# Mutating a minibinder against a PqqD family protein

A tyrosine on one strand of the target, a PqqD family protein from Actinomycetes, meets its binder in two ways: its side chain lies against a helix, while its backbone pairs with a strand. The binder is an 85-residue miniprotein. All structures and effects described here are computed rather than measured, and real binding may differ.

Target sequence: MPGGSTPVRLHPDVSTTDTDDGTVLLNERTGRYWQLNNTGAHVLRELLDGHQPAAIATGLANRYGIDSQQAERDVSAVIERLRGSELVIS

Starting binder sequence: MRRRRRIRRKIERFRKPLEKILKKFERRMRRRLRRRFGGESRSVIDEIVRKPIEKLRSQLMQMFEKQLKKPPSVAVIEENEIELV

Backbone model:
């Protein structure tokens, strides 16, 4: 395994537009788009800032007052969707 | 009644971000159309992009309104697409 994590970036074709209640991501090449609520947008921002999933989950649990194991599952699911939809790359 | 006022305020605040998204999509469509149909007049290109842009506007607003009805504590990511011309 590499000795450190590779920085996560938005895919070059993806643009984001922030709203008061989340974020809309648009793949400008394909015309596919995704909507994140505030919790999902928080995960994305933390990921792009270089934080690790475990730290993101801890912050999520503290910020929104939710169970730590639930936060870990939510963070993992959002990250898997972001990667699987090619919205982020590393 | 209190929740309805909050929702209407959120919809109104979404109009600016929505316009930014539509401009990005429109700019991209026009670039592709120029490459494919390089000799066409601007008025022809304007006509071709009008319907897809209006459809995208409706879809983005619908997704936003749908998302407002979901609990905020659950991380949500929903996807959709529109065919380019």
């Amino acid at each position: 395994m590499p000795g450190g994590s590779t920085p996560v970036r938005l895919h070059p074709d993806v643009s984001t537009t922030d709203t008061d209640d989340g974020t809309v991501l648009l793949n400008e090449r394909t015309g596919r788009y995704w909507q994140l609520n505030n919790t999902g947008a928080h995960v994305l921002r933390e990921l792009l800032d270089g934080h690790q999933p475990a730290a993101i989950a801890t912050g999520l649990a503290n910020r929104y007052g939710i169970d730590s194991q639930q936060a870990e599952r939510d963070v993992s699911a959002v990250i898997e969707r972001l990667r699987g939809s090619e919205l982020v790359i590393s | 009644m209190r929740r309805r006022r909050r929702i209407r305020r959120k919809i109104e605040r979404f109009r600016k971000p929505l316009e930014k998204i539509l401009k990005k999509f429109e700019r991209r469509m026009r670039r592709r159309l120029r490459r494919r149909f390089g000799g066409e007049s601007r008025s022809v290109i304007d006509e071709i992009v009008r319907k897809p842009i209006e459809k995208l506007r409706s879809q983005l607003m619908q997704m936003f309104e749908k998302q407002l009805k979901k609990p905020p504590s659950v991380a949500v990511i929903e996807e959709n697409e529109i065919e380019l011309v």

That tyrosine is target Tyr33, and binder helix 2 meets it with Leu56, Gln59, Leu60 and Met63. Helix 1 runs from target Asp21 past target Leu26 to target Glu28, while the binder's strand forms backbone hydrogen bonds with target Tyr33, Gln35 and Asn37.

Each variant is made from the reference, the best design so far, and compared with it. Residues belong to the binder unless identified as the target's.

## Ile77Tyr

Calculations indicate that Ile77Tyr disfavors complex formation. On the binder's strand, Ile77 nestles against target Trp34, Leu36 and Arg81. Tyrosine keeps these neighbors, reaches target Leu87 and hydrogen-bonds to target Trp34, Ser85 and the Arg81 backbone. However, Glu79 loses its hydrogen bond to target Trp34, and the preceding loop rearranges its contacts. Accommodating the ring may cost more than its new bonds repay.

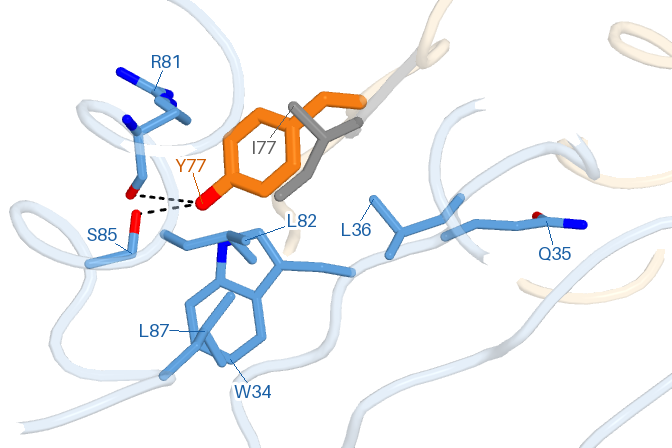
Ile77Tyr, with the old side chain gray, the new one orange and target residues, including Trp34, Leu36, Arg81 and Ser85, blue. The close-ups each come from a single predicted structure, whose polar contacts are dashed; the text goes by what most predictions agree on, which may be fewer bonds.

## Leu56Phe

For binding to the target, Leu56Phe is predicted to be detrimental. Either side chain rests against target Tyr33 from helix 2, so the ring gains no new partner. Ala75 also loses contact with target Thr39. Phenylalanine may be too bulky or rigid for this space.

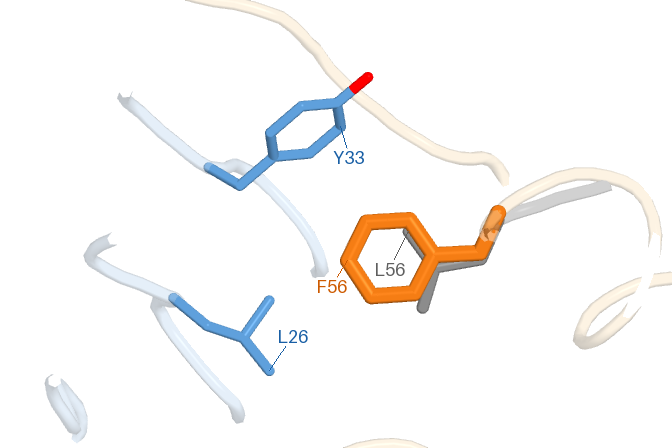
Leu56Phe beside target Leu26 and Tyr33.

## Glu79Leu

The modelled affinity of Glu79Leu is lower than that of the reference. Strand residue Glu79 forms salt bridges with target Arg32 and Arg81 and a hydrogen bond to target Trp34. Leucine trades these for nonpolar contacts that include target Leu36, Leu82 and Leu87, and the binder shifts, drawing Phe25 and Leu60 away from their partners. The charge pairing probably helps to position the binder.

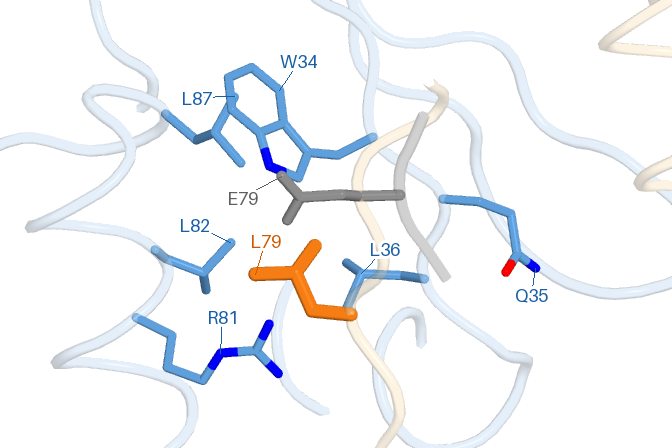
Glu79Leu among target Trp34, Leu36, Arg81, Leu82 and Leu87, with the old binder superimposed on the new pose.

## Lys10Asn

The prediction for Lys10Asn is strongly unfavorable. In helix 1, Lys10 lies against target Asp21 and forms a salt bridge with it, which the shorter, neutral asparagine cannot do. The variant cannot be placed reliably on the target, so its contacts are unknown, but the result suggests that this bridge anchors the helix.

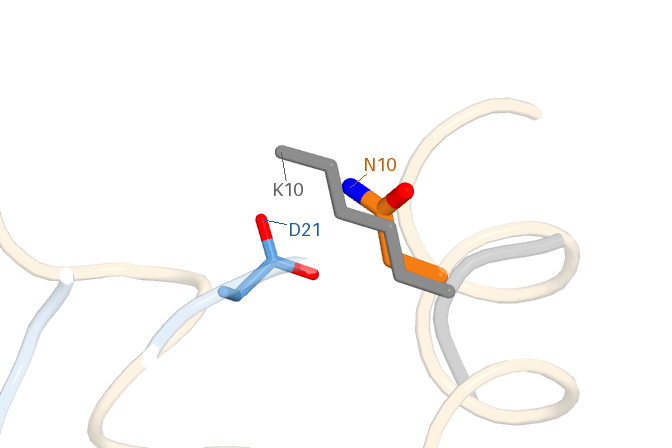
Lys10Asn near target Asp21, with the variant superimposed on the earlier pose.

## Asn80Gly

Predicted binding by Asn80Gly far surpasses that of the reference. Glycine preserves the strand's backbone pairing with target Tyr33 while giving up asparagine's side-chain contact. Elsewhere, Ser73 gains contact with target Tyr64, and Leu84 with target Thr30. Removing the side chain may relieve crowding and let the strand settle. This variant replaces the starting design as the reference.

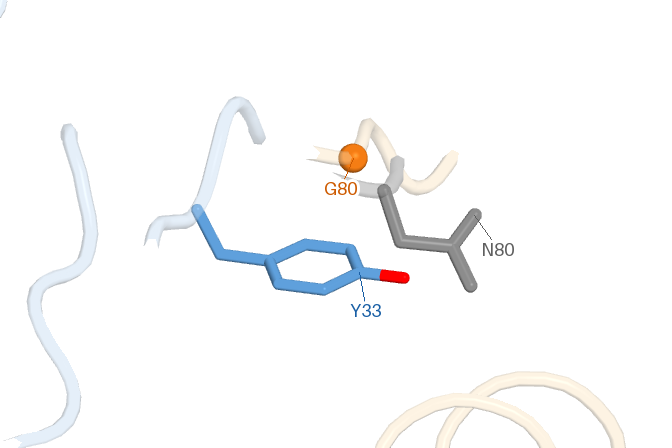
Asn80Gly beside target Tyr33.

## Arg28Thr/Leu84Tyr

Calculations indicate that Arg28Thr/Leu84Tyr is roughly neutral toward complex formation. In helix 1, threonine still touches target Glu28 but lacks arginine's salt bridge. In the terminal loop, Leu84 rests against target Thr30 and Gly31, whereas tyrosine only grazes target Glu28 and Gly31. Neither original interaction seems essential, and the reference is retained.

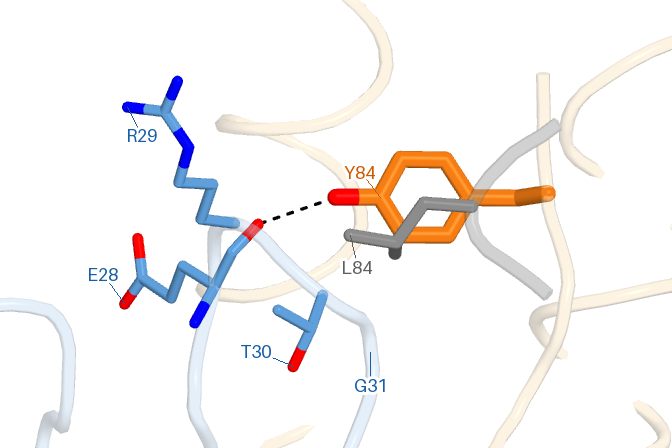
Leu84Tyr beside target Glu28, Arg29, Thr30 and Gly31.

## Pro72Asp

For binding to the target, Pro72Asp is expected to be neutral. This loop position hydrogen-bonds to target Thr39 through its backbone, which aspartate also does. A new contact between Leu60 and target Val24 brings no clear advantage, and proline stays.

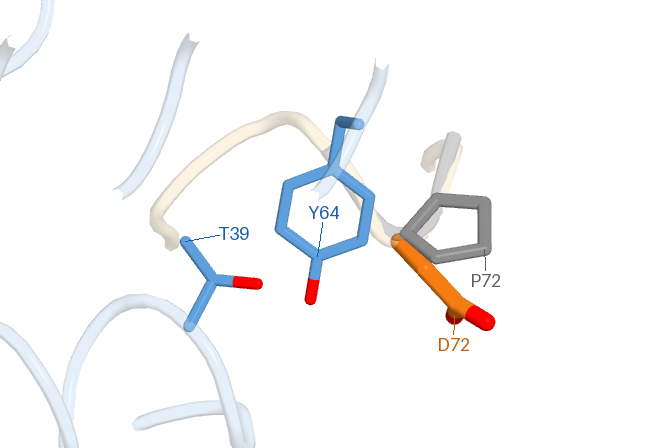
Pro72Asp near target Thr39 and Tyr64.

## Val74Ala/Ile82Val

The modelled affinity of Val74Ala/Ile82Val is about that of the reference. These loop positions keep their backbone hydrogen bonds, to target Asn37 and Gly31 respectively, and Val82 also touches target Tyr33. Reliance on the backbone may explain why smaller side chains are tolerated. Neither mutation is carried forward.

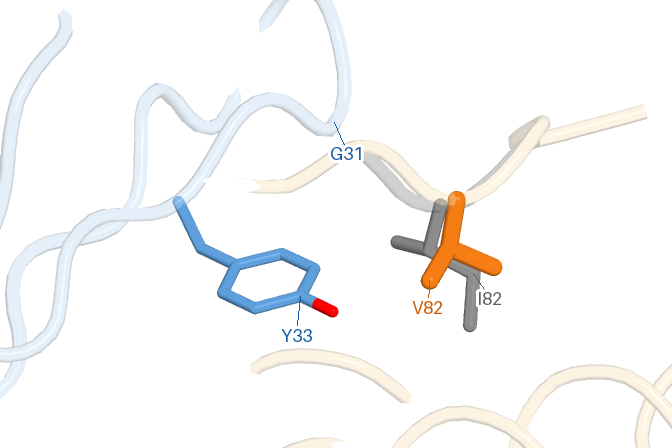
Ile82Val beside target Gly31 and Tyr33.

## Phe25Arg

The prediction for Phe25Arg is strongly unfavorable. Phe25 projects from helix 1 onto target Leu26, matching one nonpolar surface to another. With arginine, no dependable arrangement of the complex emerges. A likely reason is the cost of stripping water from a charged group at a hydrophobic patch.

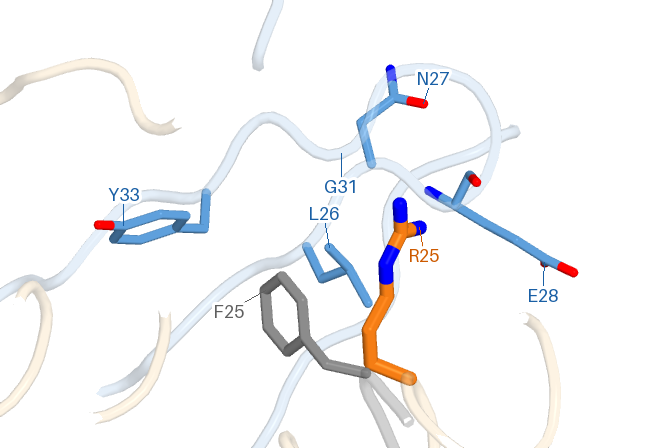
Phe25Arg near target Leu26, Glu28 and Tyr33, with the variant superimposed on the earlier pose.

## Phe25Asp

Predicted binding by Phe25Asp trails far behind that of the reference. Short, charged aspartate is a poor substitute for a ring against target Leu26, and the binder's placement is again uncertain. Since both signs of charge fare badly, the position probably needs nonpolar bulk.

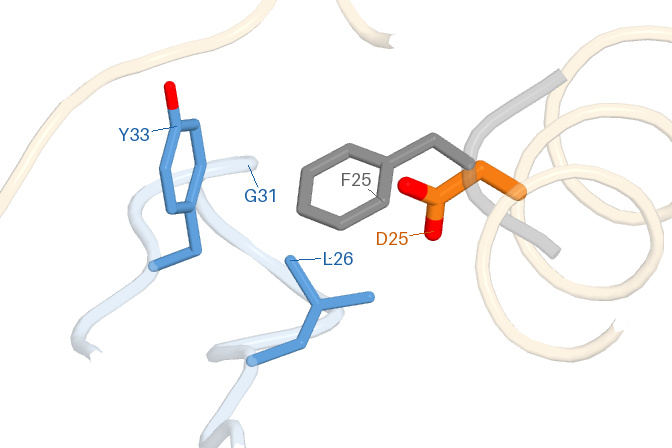
Phe25Asp near target Leu26, Gly31 and Tyr33.

## Arg31Glu/Leu84Ile

Calculations indicate that Arg31Glu/Leu84Ile has little effect on complex formation. Position 31 in helix 1 makes no persistent target contact with either charge, and isoleucine preserves leucine's fit against target Thr30 and Gly31. Lys24 loses its hydrogen bonds to target Thr16 and Thr17, while Leu60 reaches target Val24. The reference is unchanged.

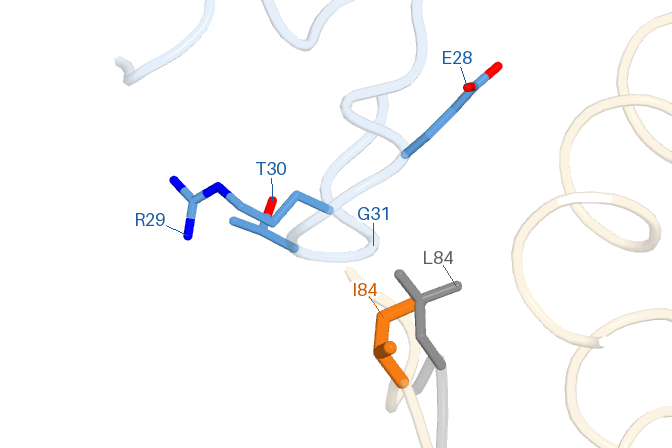
Leu84Ile beside target Glu28, Arg29, Thr30 and Gly31.

## Leu56Ile

For binding to the target, Leu56Ile is predicted to be beneficial. Isoleucine touches target Tyr33 as leucine does, and the differences appear in helix 1. Phe14 reaches target Gln35 and Ile21 reaches target Thr16 and Leu25, although Lys24 loses hydrogen bonds. Unlike phenylalanine, isoleucine changes shape without adding volume, which may seat the helices better. This variant becomes the reference.

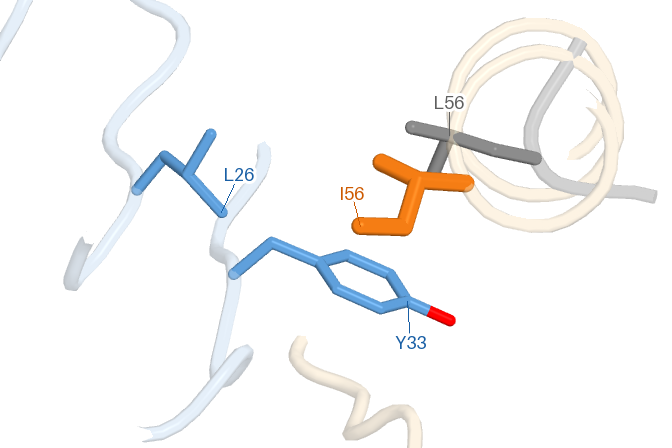
Leu56Ile beside target Leu26 and Tyr33.

## Pro72Asp in the Ile56 background

The modelled affinity of Pro72Asp is again about that of the reference. The loop's backbone hydrogen bond to target Thr39 persists, supporting the inference that the side chain matters little here. The mutation is not kept.

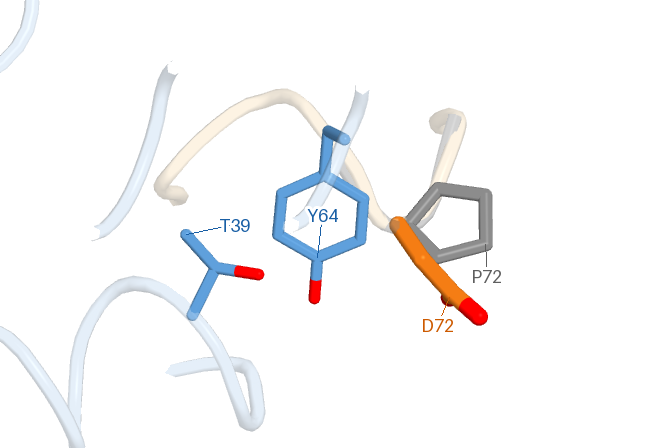
Pro72Asp with target Thr39 and Tyr64.

## Ser73Tyr

The prediction for Ser73Tyr is essentially no effect. Loop residue Ser73 touches target Tyr64, and the larger tyrosine extends to target Ile66 as well. Added contact need not improve a design, perhaps because fixing a large side chain on a loop has its own cost. Serine stays.

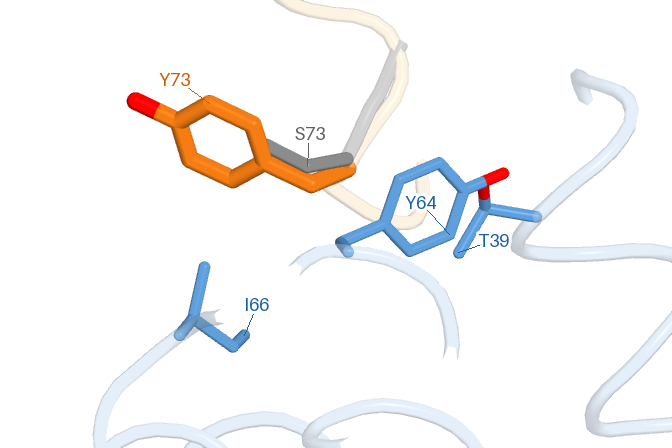
Ser73Tyr near target Thr39, Tyr64 and Ile66.

## Arg28Tyr/Val76Glu

Predicted binding by Arg28Tyr/Val76Glu surpasses that of the reference. In helix 1, tyrosine gives up arginine's salt bridge with target Glu28 but lies along target Glu28, Thr30 and Gly31, hydrogen-bonding to the backbone of the latter two. On the strand, Glu76 keeps valine's contacts with target Asn37. Arg13 gains a salt bridge with target Asp21 and Lys24 bonds to target Ser15 and Thr16, while Phe14 and Ile21 lose some contacts.

A ring tipped with a hydroxyl seems well suited to this turn of the target, but neither mutation is tested alone, so the credit belongs to the pair. Both enter the reference.

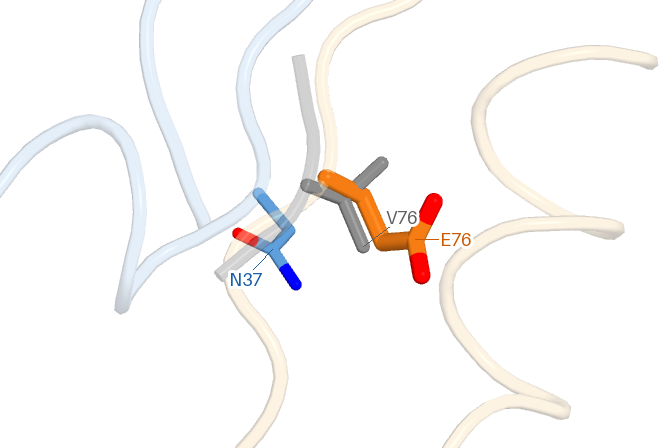
Val76Glu beside target Asn37.

## Glu76Gly/Glu78Val

Calculations indicate that Glu76Gly/Glu78Val disfavors complex formation. The strand still pairs with target Asn37 and Gln35, but Gly76 has no side chain to lay against the former. In helix 1, Arg13 and Arg31 lose salt bridges with target Asp21 and Glu28, and Lys24 loses its bond to target Ser15. Glycine may loosen the strand here, although the two mutations cannot be separated.

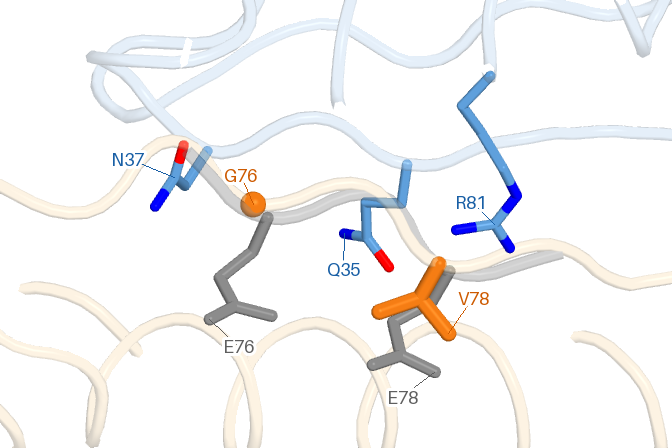
Glu76Gly/Glu78Val near target Gln35, Asn37 and Arg81.

## Arg13Lys

For binding to the target, Arg13Lys is expected to be neutral. Arg13 in helix 1 forms a salt bridge with target Asp21, whereas lysine finds no lasting partner. The bridge appears dispensable, possibly because Lys10 still pairs with the same aspartate. Arginine is retained.

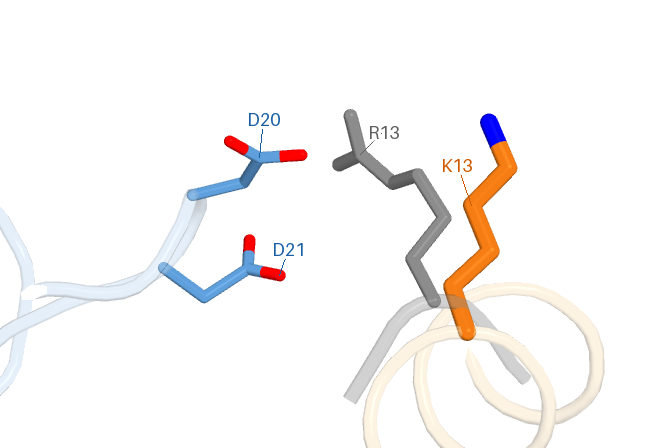
Arg13Lys near target Asp20 and Asp21.

## Phe25Arg/Glu76Gly

The modelled affinity of Phe25Arg/Glu76Gly is far lower than that of the reference. There, Phe25 sits among target Val24, Leu26 and Tyr33. Arginine leaves this patch to hydrogen-bond with the backbone of target Glu28 and Arg29, the binder shifts, and Gly76 scarcely reaches target Asn37. Either mutation may contribute, but the earlier result for Phe25Arg alone points to loss of the ring as a major cause.

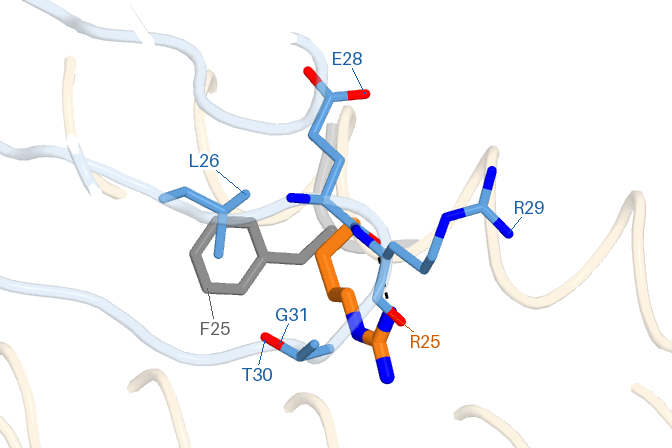
Phe25Arg near target Leu26, Glu28, Arg29 and Gly31, with the old binder superimposed on the new pose.

## The resulting design

The best design is Arg28Tyr/Leu56Ile/Val76Glu/Asn80Gly. It is predicted to bind far better than the starting design, and its interface is modelled with confidence.

Final binder sequence: MRRRRRIRRKIERFRKPLEKILKKFERYMRRRLRRRFGGESRSVIDEIVRKPIEKIRSQLMQMFEKQLKKPPSVAEIEEGEIELV

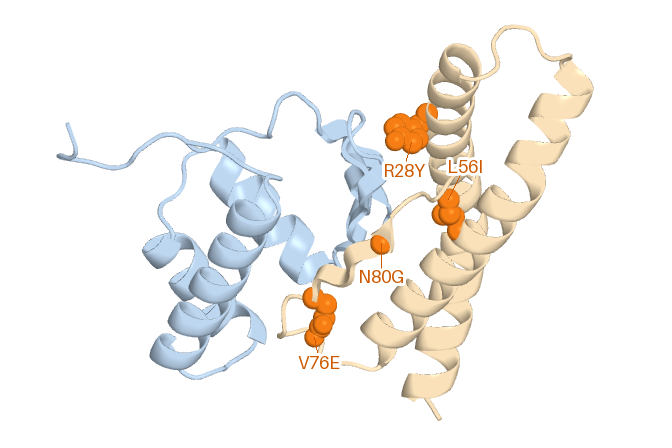
The final complex, with the target pale blue, the binder pale orange and the side chains that differ from the start as orange spheres.

## What this target asks of a binder

The predictions favor a strand paired with target Tyr33, Gln35 and Asn37, together with helices that cover target Val24, Leu26 and Tyr33. Around the tyrosine, they prefer glycine at binder position 80, isoleucine over leucine or phenylalanine at 56, and the nonpolar ring of Phe25. They also favor complementary charges: Lys10 opposite target Asp21, and Glu79 opposite target Arg32 and Arg81. Tyr28 and Glu76 are favored as a pair, while loop positions 72, 73, 74, 82 and 84 tolerate the substitutions tried.

Above all, the predictions argue against a charge at 25 or asparagine at 10. They also disfavor tyrosine in place of Ile77, leucine at 79, and glycine at 76 combined with valine at 78. On this surface, they reward a side chain's fit more than the extra contacts it can make.